Mutating a minibinder against a Paenibacillus recombinase domain

A helical histidine, lying between a pair of basic side chains and a loop isoleucine, marked the binding site on the target, a resolvase/invertase-type recombinase catalytic domain-containing protein from Paenibacillus. The starting design was a 79-residue helical minibinder. All structures and outcomes described here were computed, and none was measured by experiment.

Target sequence: MNMTNLTVAFYIRGETPRTINKQYLTLQQFCYDYQVAHEDVIILKDIVKSDAPRPSLEPVLSGSTKIDVLVVQSYHILHIDHDQFQKISEQLSKHDVSLLILNEQKTGEAI

Starting binder sequence: HRHLRRLTPRERRELLRLFKEAAKNPKMIKRVYPDHQIEIFDLIMELENGEDEEDAGDVLRDLYEDRRDEFREVFREYQ

Backbone model:
Amino acid sequence: MNMTNLTVAFYIRGETPRTINKQYLTLQQFCYDYQVAHEDVIILKDIVKSDAPRPSLEPVLSGSTKIDVLVVQSYHILHIDHDQFQKISEQLSKHDVSLLILNEQKTGEAI
Amino acid sequence: HRHLRRLTPRERRELLRLFKEAAKNPKMIKRVYPDHQIEIFDLIMELENGEDEEDAGDVLRDLYEDRRDEFREVFREYQ
Repeated sequence: MNMTNLTVAFYIRGETPRTINKQYLTLQQFCYDYQVAHEDVIILKDIVKSDAPRPSLEPVLSGSTKIDVLVVQSYHILHIDHDQFQKISEQLSKHDVSLLILNEQKTGEAI
Repeated sequence: HRHLRRLTPRERRELLRLFKEAAKNPKMIKRVYPDHQIEIFDLIMELENGEDEEDAGDVLRDLYEDRRDEFREVFREYQ
């Protein structure tokens, strides 16, 4: 996917410094791989503590924040539950947001 | 105590198999580990990919042993 002239957001979500720091390293690798300047990427970050809300992601899901591409490290960053992940994916598609998942290792190797 | 010793490669593989099976039921992970949901999935992926597998294995073992009885009880319910 060509990121030229697109509004790109990178979404970070985690419970611990270990989880968060890994995603920052992934962001650095993404910028190198896709030739995107780090300062041009919108960083959205939600710290999970129990059932904490997602105030950084919610405006993207509602369409209040307009972006072209949402980038995440892995599927479970958005949601560990497949049904809830599908709902999020549908909300993004409704607002013409392309979802890019960098580590596509399948937990849903299906069937 | 026992939790301070290094995991063998066999012990890491067994732990990985157990948590991969549990991860098929995300509601189980949420129930047993409400504050480590993303972390659990990250550790599974690190072990599968061979990324920092000794450290990832030790972290996952500590999480398991902290709630071993609850994990085993809930795991039976989801089987």

In the starting model, the binder's third helix lay across the site. Its Gln37, Ile38 and Glu39 offered backbone hydrogen bonds to target Glu15, its Phe41 and Asp42 met target His76, and its Glu46 paired with target Arg18 and Lys22. The second helix reached target Asp51, Ile80 and Asp81. This design served as the first running best.

The first variant carried Met45→Lys in the binder's third helix, where methionine had rested against target Ser74, Asn103 and Gln105. Its predicted interface was worse than that of the running best. The lysine only grazed target His76, Asn103 and Lys106, while binder Ile29 lost touch with target Ile80 and binder Asn49 lost its hydrogen bond to target Gln105. A positive charge probably sat poorly near the target's own lysines.

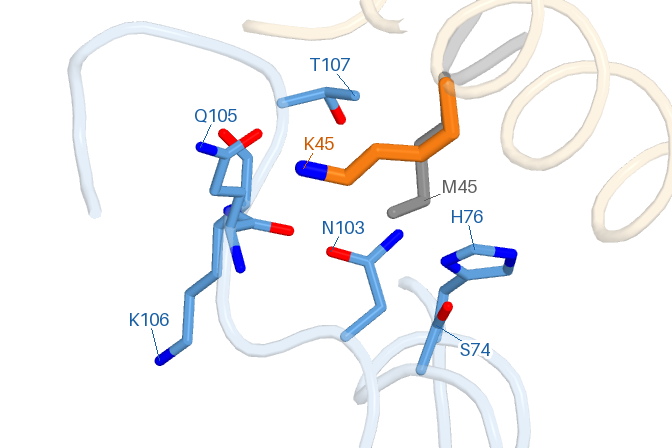
Met45→Lys, with the old side chain in gray, the new one in orange, and target residues including Ser74, Asn103 and Gln105 in blue. The close-ups each come from a single predicted structure, whose polar contacts are dashed; the text follows the consensus of the predictions, so the two can differ.

Pro26→Thr, in the second helix, came together with Val59→Thr, in the fourth. The proline had leaned on target Ile80 and Asp81, and the valine had scarcely reached target Arg18. Benchmarked against the running best, this variant ranked higher for predicted binding, and both mutations were carried forward. Thr26 stayed against Ile80 and hydrogen-bonded to Asp81, while Thr59 remained peripheral. Binder Lys30 gained contacts with Ile80 and Asp81, and binder Glu39 with target Thr16, although binder Ile29 left Ile80. Threonine can donate a hydrogen bond where proline cannot, a plausible advantage beside an aspartate, but neither mutation was tested alone.

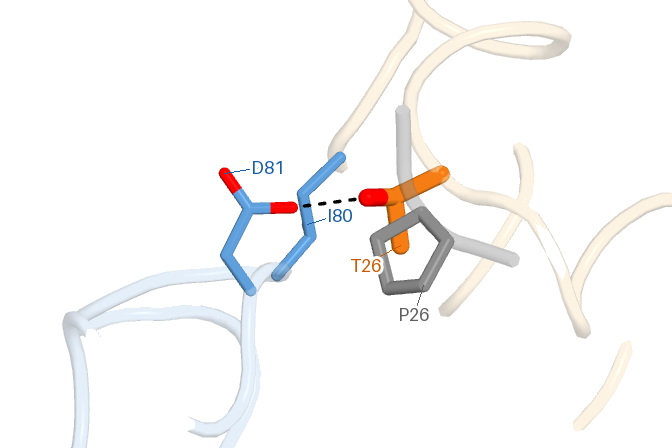
Pro26→Thr beside target Ile80 and Asp81.

Lys20→Tyr was paired with Ile38→Trp. Lys20, in the first helix, had only brushed target Gly108, whereas Ile38, in the third, had nestled among target Arg13, Glu15 and Thr19. Applied to this binder, the pair was predicted to be highly detrimental to binding. The complex could no longer be modelled with confidence. The indole may have been too large for the space around position 38, though a contribution from the tyrosine could not be excluded.

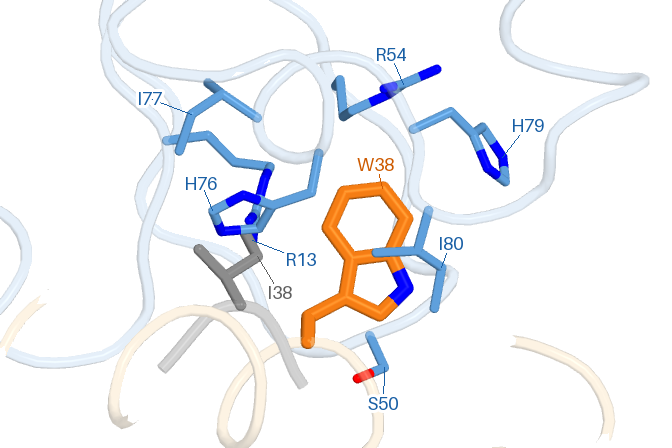
Ile38→Trp with target residues including Arg13, His76, Ile77 and Ile80.

Glu46→Phe replaced the third-helix glutamate that formed salt bridges with target Arg18 and Lys22. With this mutation, affinity was expected to fall sharply. The phenyl ring lay against Lys22, but both bridges were gone, as was the hydrogen bond from binder Thr26 to target Asp81. Nonpolar contact with a lysine was apparently a poor exchange for pairing with two positive charges.

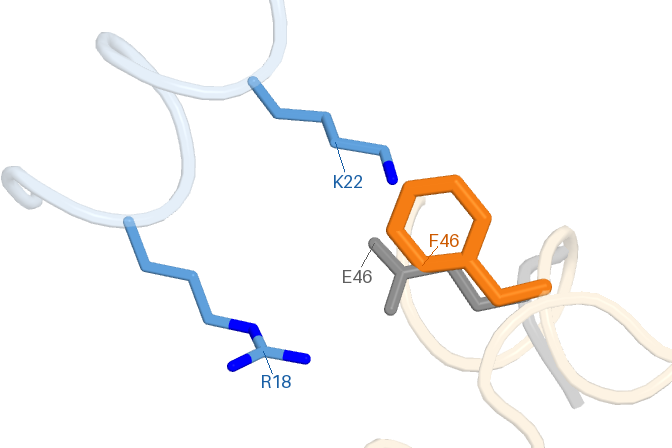
Glu46→Phe facing target Arg18 and Lys22.

Gln37→Tyr altered the start of the third helix, where glutamine had touched target Ile80 and bonded through its backbone to target Glu15. The mutation appeared to impair binding in the model. Tyrosine kept the Ile80 contact and hydrogen-bonded to target Ser50 and Asp51, and binder Pro34 and Asp35 made new bonds to that same loop. However, binder residues 37 to 39 all lost their backbone bonds to Glu15. The first turn of a helix has free amide groups that suit a carboxylate, and the new contacts probably did not repay their separation from it.

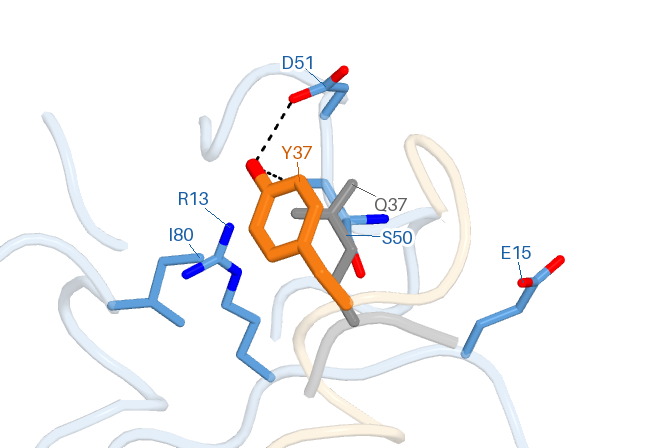
Gln37→Tyr among target Arg13, Glu15, Ser50, Asp51 and Ile80.

Asp42→Ser shortened a residue in the middle of the third helix that had hydrogen-bonded to target His76. Here, predicted binding suffered badly, and no reliable placement of the binder emerged. Since this was a single mutation, the loss could be traced to position 42. Serine can form hydrogen bonds, but it presumably lacked the reach and charge that this polar spot called for.

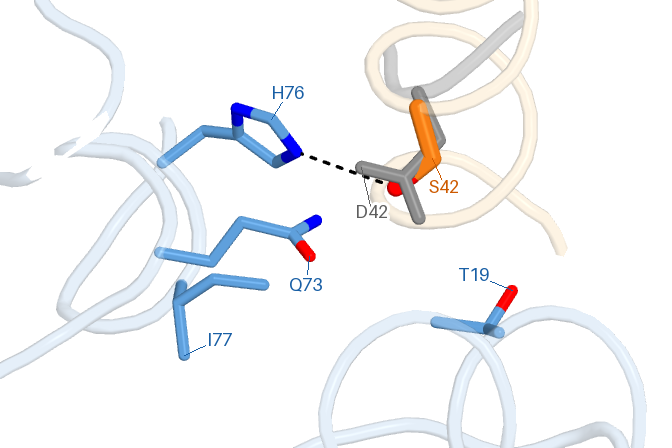
Asp42→Ser near target Thr19, Gln73, His76 and Ile77.

Gln37→Asn and Glu39→Asp each trimmed one methylene from the start of the third helix. Both original residues had made backbone bonds to target Glu15, with Gln37 also touching target Ile80 and Glu39 target Thr16. The computed interface was far worse than that of the running best. No trustworthy structure was available to explain this or to separate the two mutations. Asparagine and aspartate reach less far and generally favor helices less than their longer relatives, so either effect might have mattered.

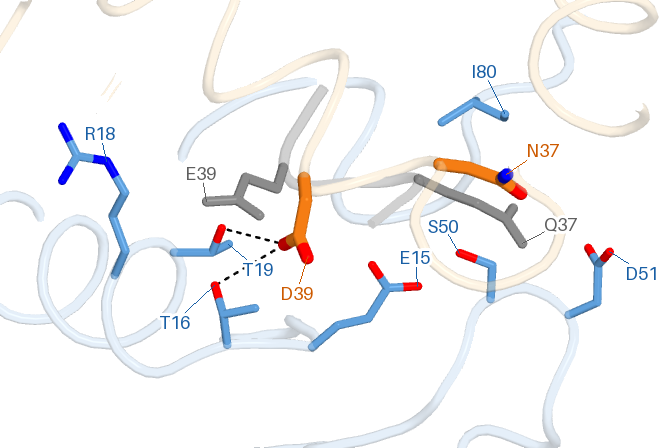
Gln37→Asn and Glu39→Asp with target residues including Glu15, Thr16 and Ile80.

Glu46→Trp put an indole in place of the binder carboxylate that bridged target Arg18 and Lys22. Set against the running best, the variant ranked lower for predicted binding. Tryptophan lay against both basic residues, binder Thr59 gained a hydrogen bond to Arg18, and binder Ile38 reached target Gly14. In exchange, binder Asp55 lost its salt bridge to Arg18 and binder Met45 left target Ser74. The broader packing may explain why tryptophan cost less than phenylalanine, but it did not seem to replace the charge.

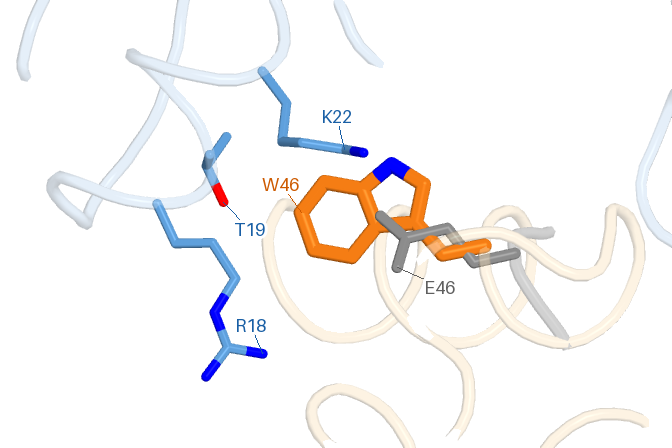
Glu46→Trp beside target Arg18, Thr19 and Lys22.

Asn49→Asp added a negative charge late in the third helix, where asparagine made only glancing contact with target Asn103 and Gln105 in the running best. In this binder, the mutation was predicted to be detrimental to binding. Aspartate skimmed the same two residues, so the contacts did not explain the result.

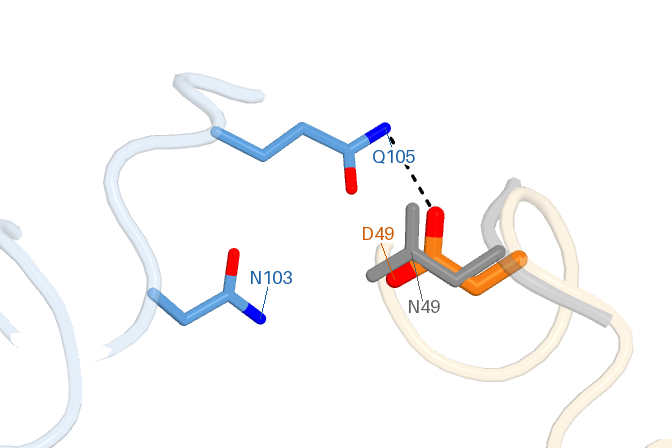
Asn49→Asp near target Asn103 and Gln105.

Asp35→Asn neutralized a binder loop residue that had rested on target Lys49. With this change, affinity was expected to stay about where it was, and the running best kept its aspartate. Asparagine made only faint contact with target Glu15, Lys49 and Ser50, suggesting that the charge at this position contributed little in that design.

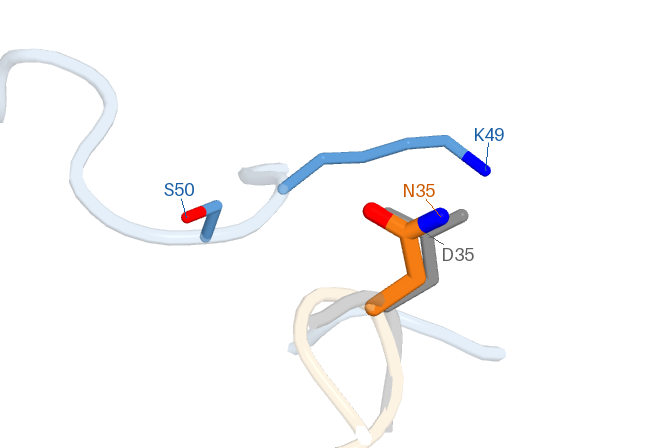
Asp35→Asn next to target Lys49 and Ser50.

Phe41→Gln exchanged the third-helix ring that covered target His76 and Ile80 for a polar amide. The mutation appeared to weaken modelled binding. Glutamine still touched both residues, but binder Lys30 lost its contact with Ile80 and its salt bridge to target Asp81. A flexible amide probably covered this partly nonpolar patch less well than a broad aromatic ring.

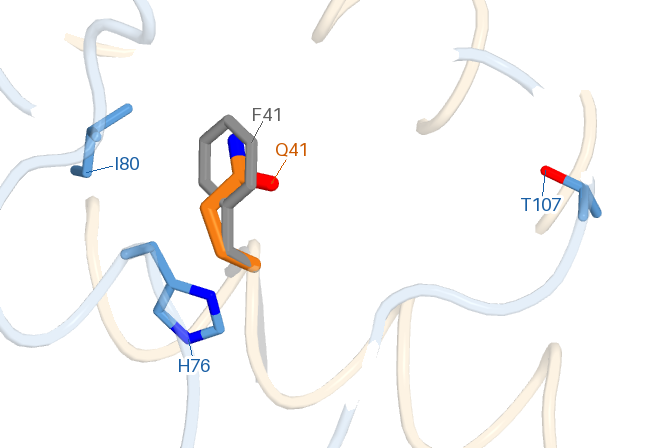
Phe41→Gln with target His76, Ile80 and Thr107.

Lys30→Arg, in the second helix, was combined with Pro34→Tyr in the following loop. The lysine had lain along target Ile80 and paired with target Asp81, and the proline had shared a backbone hydrogen bond with target Ser50. For this pair, computed binding suffered. Arginine kept Ile80 but paired with target Asp51 instead, tyrosine touched Ser50 without the backbone bond, and binder Glu51 gained a salt bridge to target Lys22. Either the switch of partner or the loss of proline's rigidity could have been responsible.

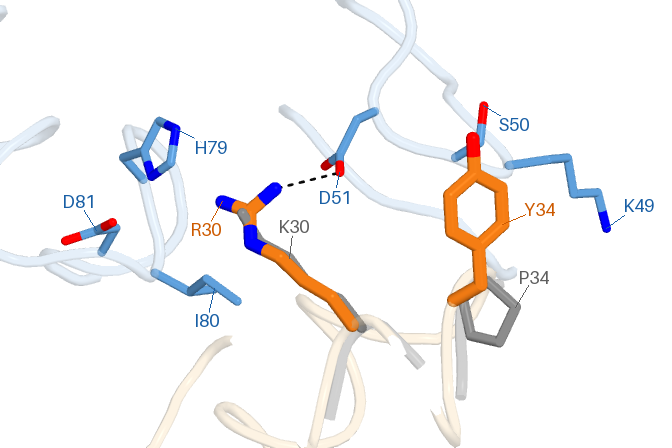
Lys30→Arg and Pro34→Tyr with target residues including Ser50, Asp51, Ile80 and Asp81.

Glu46→His placed an imidazole where the binder's glutamate paired with target Arg18 and Lys22. The predicted interface was worse than that of the running best. Histidine hardly reached Lys22, and binder Asp42 left target His76 for Arg18 and target Gln73. Like phenylalanine and tryptophan, histidine offered no negative charge, which was the simplest explanation for all three losses.

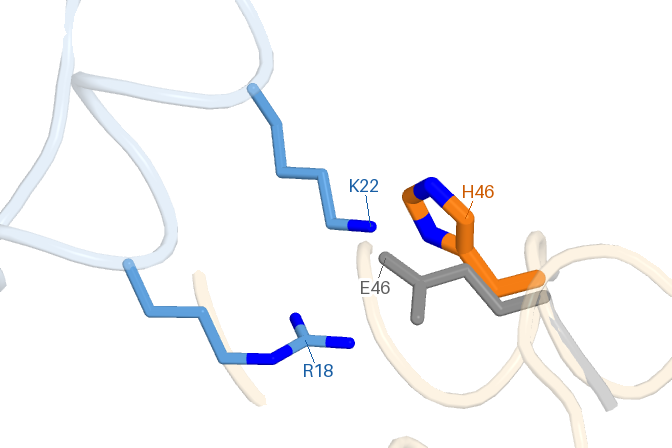
Glu46→His opposite target Arg18 and Lys22.

Met45→Glu introduced an acid where the binder's methionine, in the running best, lay against target Ser74, His76 and Asn103. Compared with that design, the variant ranked higher for predicted binding and became the new running best. Glutamate formed a salt bridge with target Lys22, hydrogen-bonded to Ser74 and stayed against Asn103, and binder Glu51 also paired with Lys22. Taken with the earlier lysine result, this suggested that the polar, basic surroundings of position 45 preferred a negative charge.

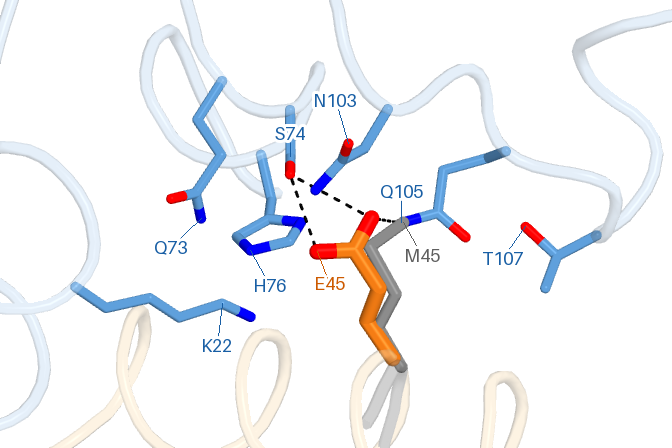
Met45→Glu among target residues including Lys22, Ser74, His76 and Asn103.

Glu39→Lys and Asp42→Glu reversed one charge on the third helix and extended another. Glu39 had touched target Thr16 and bonded through its backbone to target Glu15, while Asp42 had held target His76 through both side chain and backbone. Together, the mutations were predicted to be severely detrimental to binding, and the model settled on no dependable binding arrangement. Lysine might have been repelled by target Arg18, or glutamate might have been too long for the space beside His76. The variant could not distinguish these possibilities.

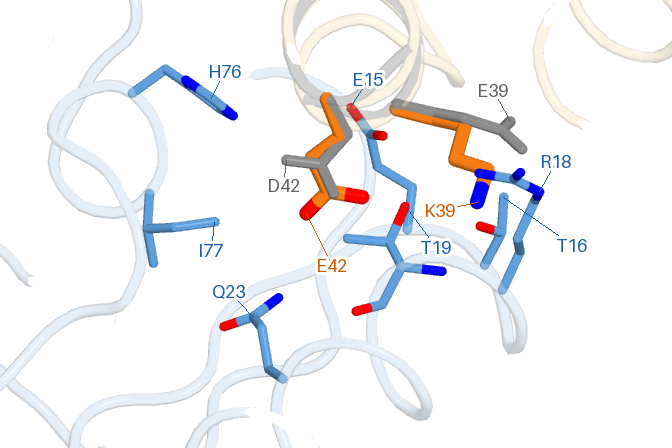
Glu39→Lys and Asp42→Glu laid onto the earlier design's pose, with target residues including Glu15, Thr16, Arg18 and His76.

Ile38→Thr put a smaller, polar side chain near the start of the third helix, where isoleucine had pressed against target Arg13 and Glu15 and made a backbone bond to the latter. The mutation appeared to improve predicted binding and was kept. Threonine retained that bond, added hydrogen bonds to Arg13 and Glu15, and touched target Gly14. Binder Gln37 and Glu39 gave up their backbone bonds to Glu15, but binder His36 and Glu39 made new contacts with target Thr16, and binder Lys30 paired with target Asp51. A hydroxyl on a similarly branched side chain probably suited these charged neighbors better than hydrocarbon alone.

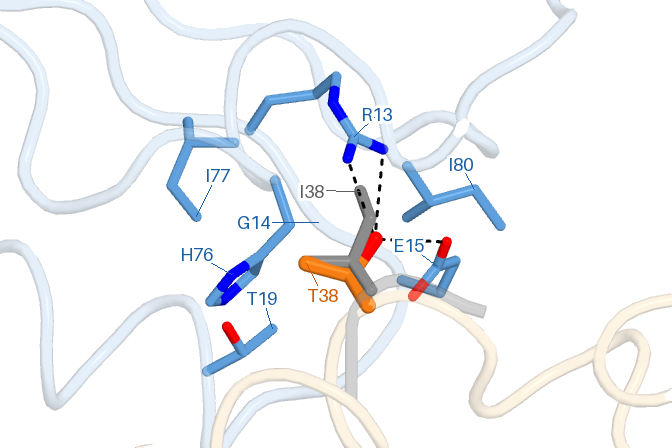
Ile38→Thr with target residues including Arg13, Gly14 and Glu15.

The best design overall combined Pro26→Thr, Ile38→Thr, Met45→Glu and Val59→Thr. It ranked far above the starting design for predicted binding, and its interface was modelled with confidence.

Final binder sequence: HRHLRRLTPRERRELLRLFKEAAKNTKMIKRVYPDHQTEIFDLIEELENGEDEEDAGDTLRDLYEDRRDEFREVFREYQ

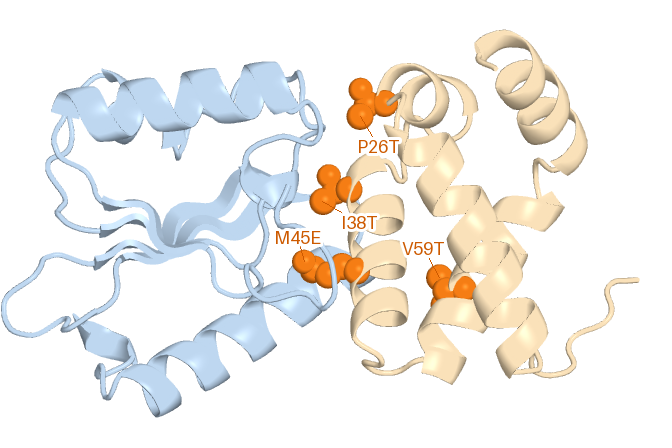
The whole final complex, with the target in pale blue, the binder in pale orange and the side chains that differ from the start as orange spheres.

For this target, the predictions favored an acidic binder helix with an aromatic residue, Phe41, over target His76 and Ile80. In the final model, binder Asp42 hydrogen-bonded to target Thr19, Gln73 and His76, binder Glu46 bridged target Arg18 and Lys22, and binder Asp55 also paired with Arg18. Glutamate was preferred at binder position 45, where it bonded to target Ser74 and Asn103, although its Lys22 bridge did not persist. A small hydroxyl-bearing residue suited binder position 38, against target Arg13 and Glu15. On the second helix, Thr26 and Lys30 combined packing against target Ile80 with polar bonds to the nearby aspartates.

The predictions disfavored ring side chains in place of binder Glu46, lysine at 45, serine at 42, glutamine at 41, tyrosine at 37 and aspartate at 49. More tentatively, because these mutations came in pairs, they also argued against a bulky residue at 38, shorter side chains at 37 and 39, lysine at 39 with glutamate at 42, and arginine at 30 with tyrosine at 34.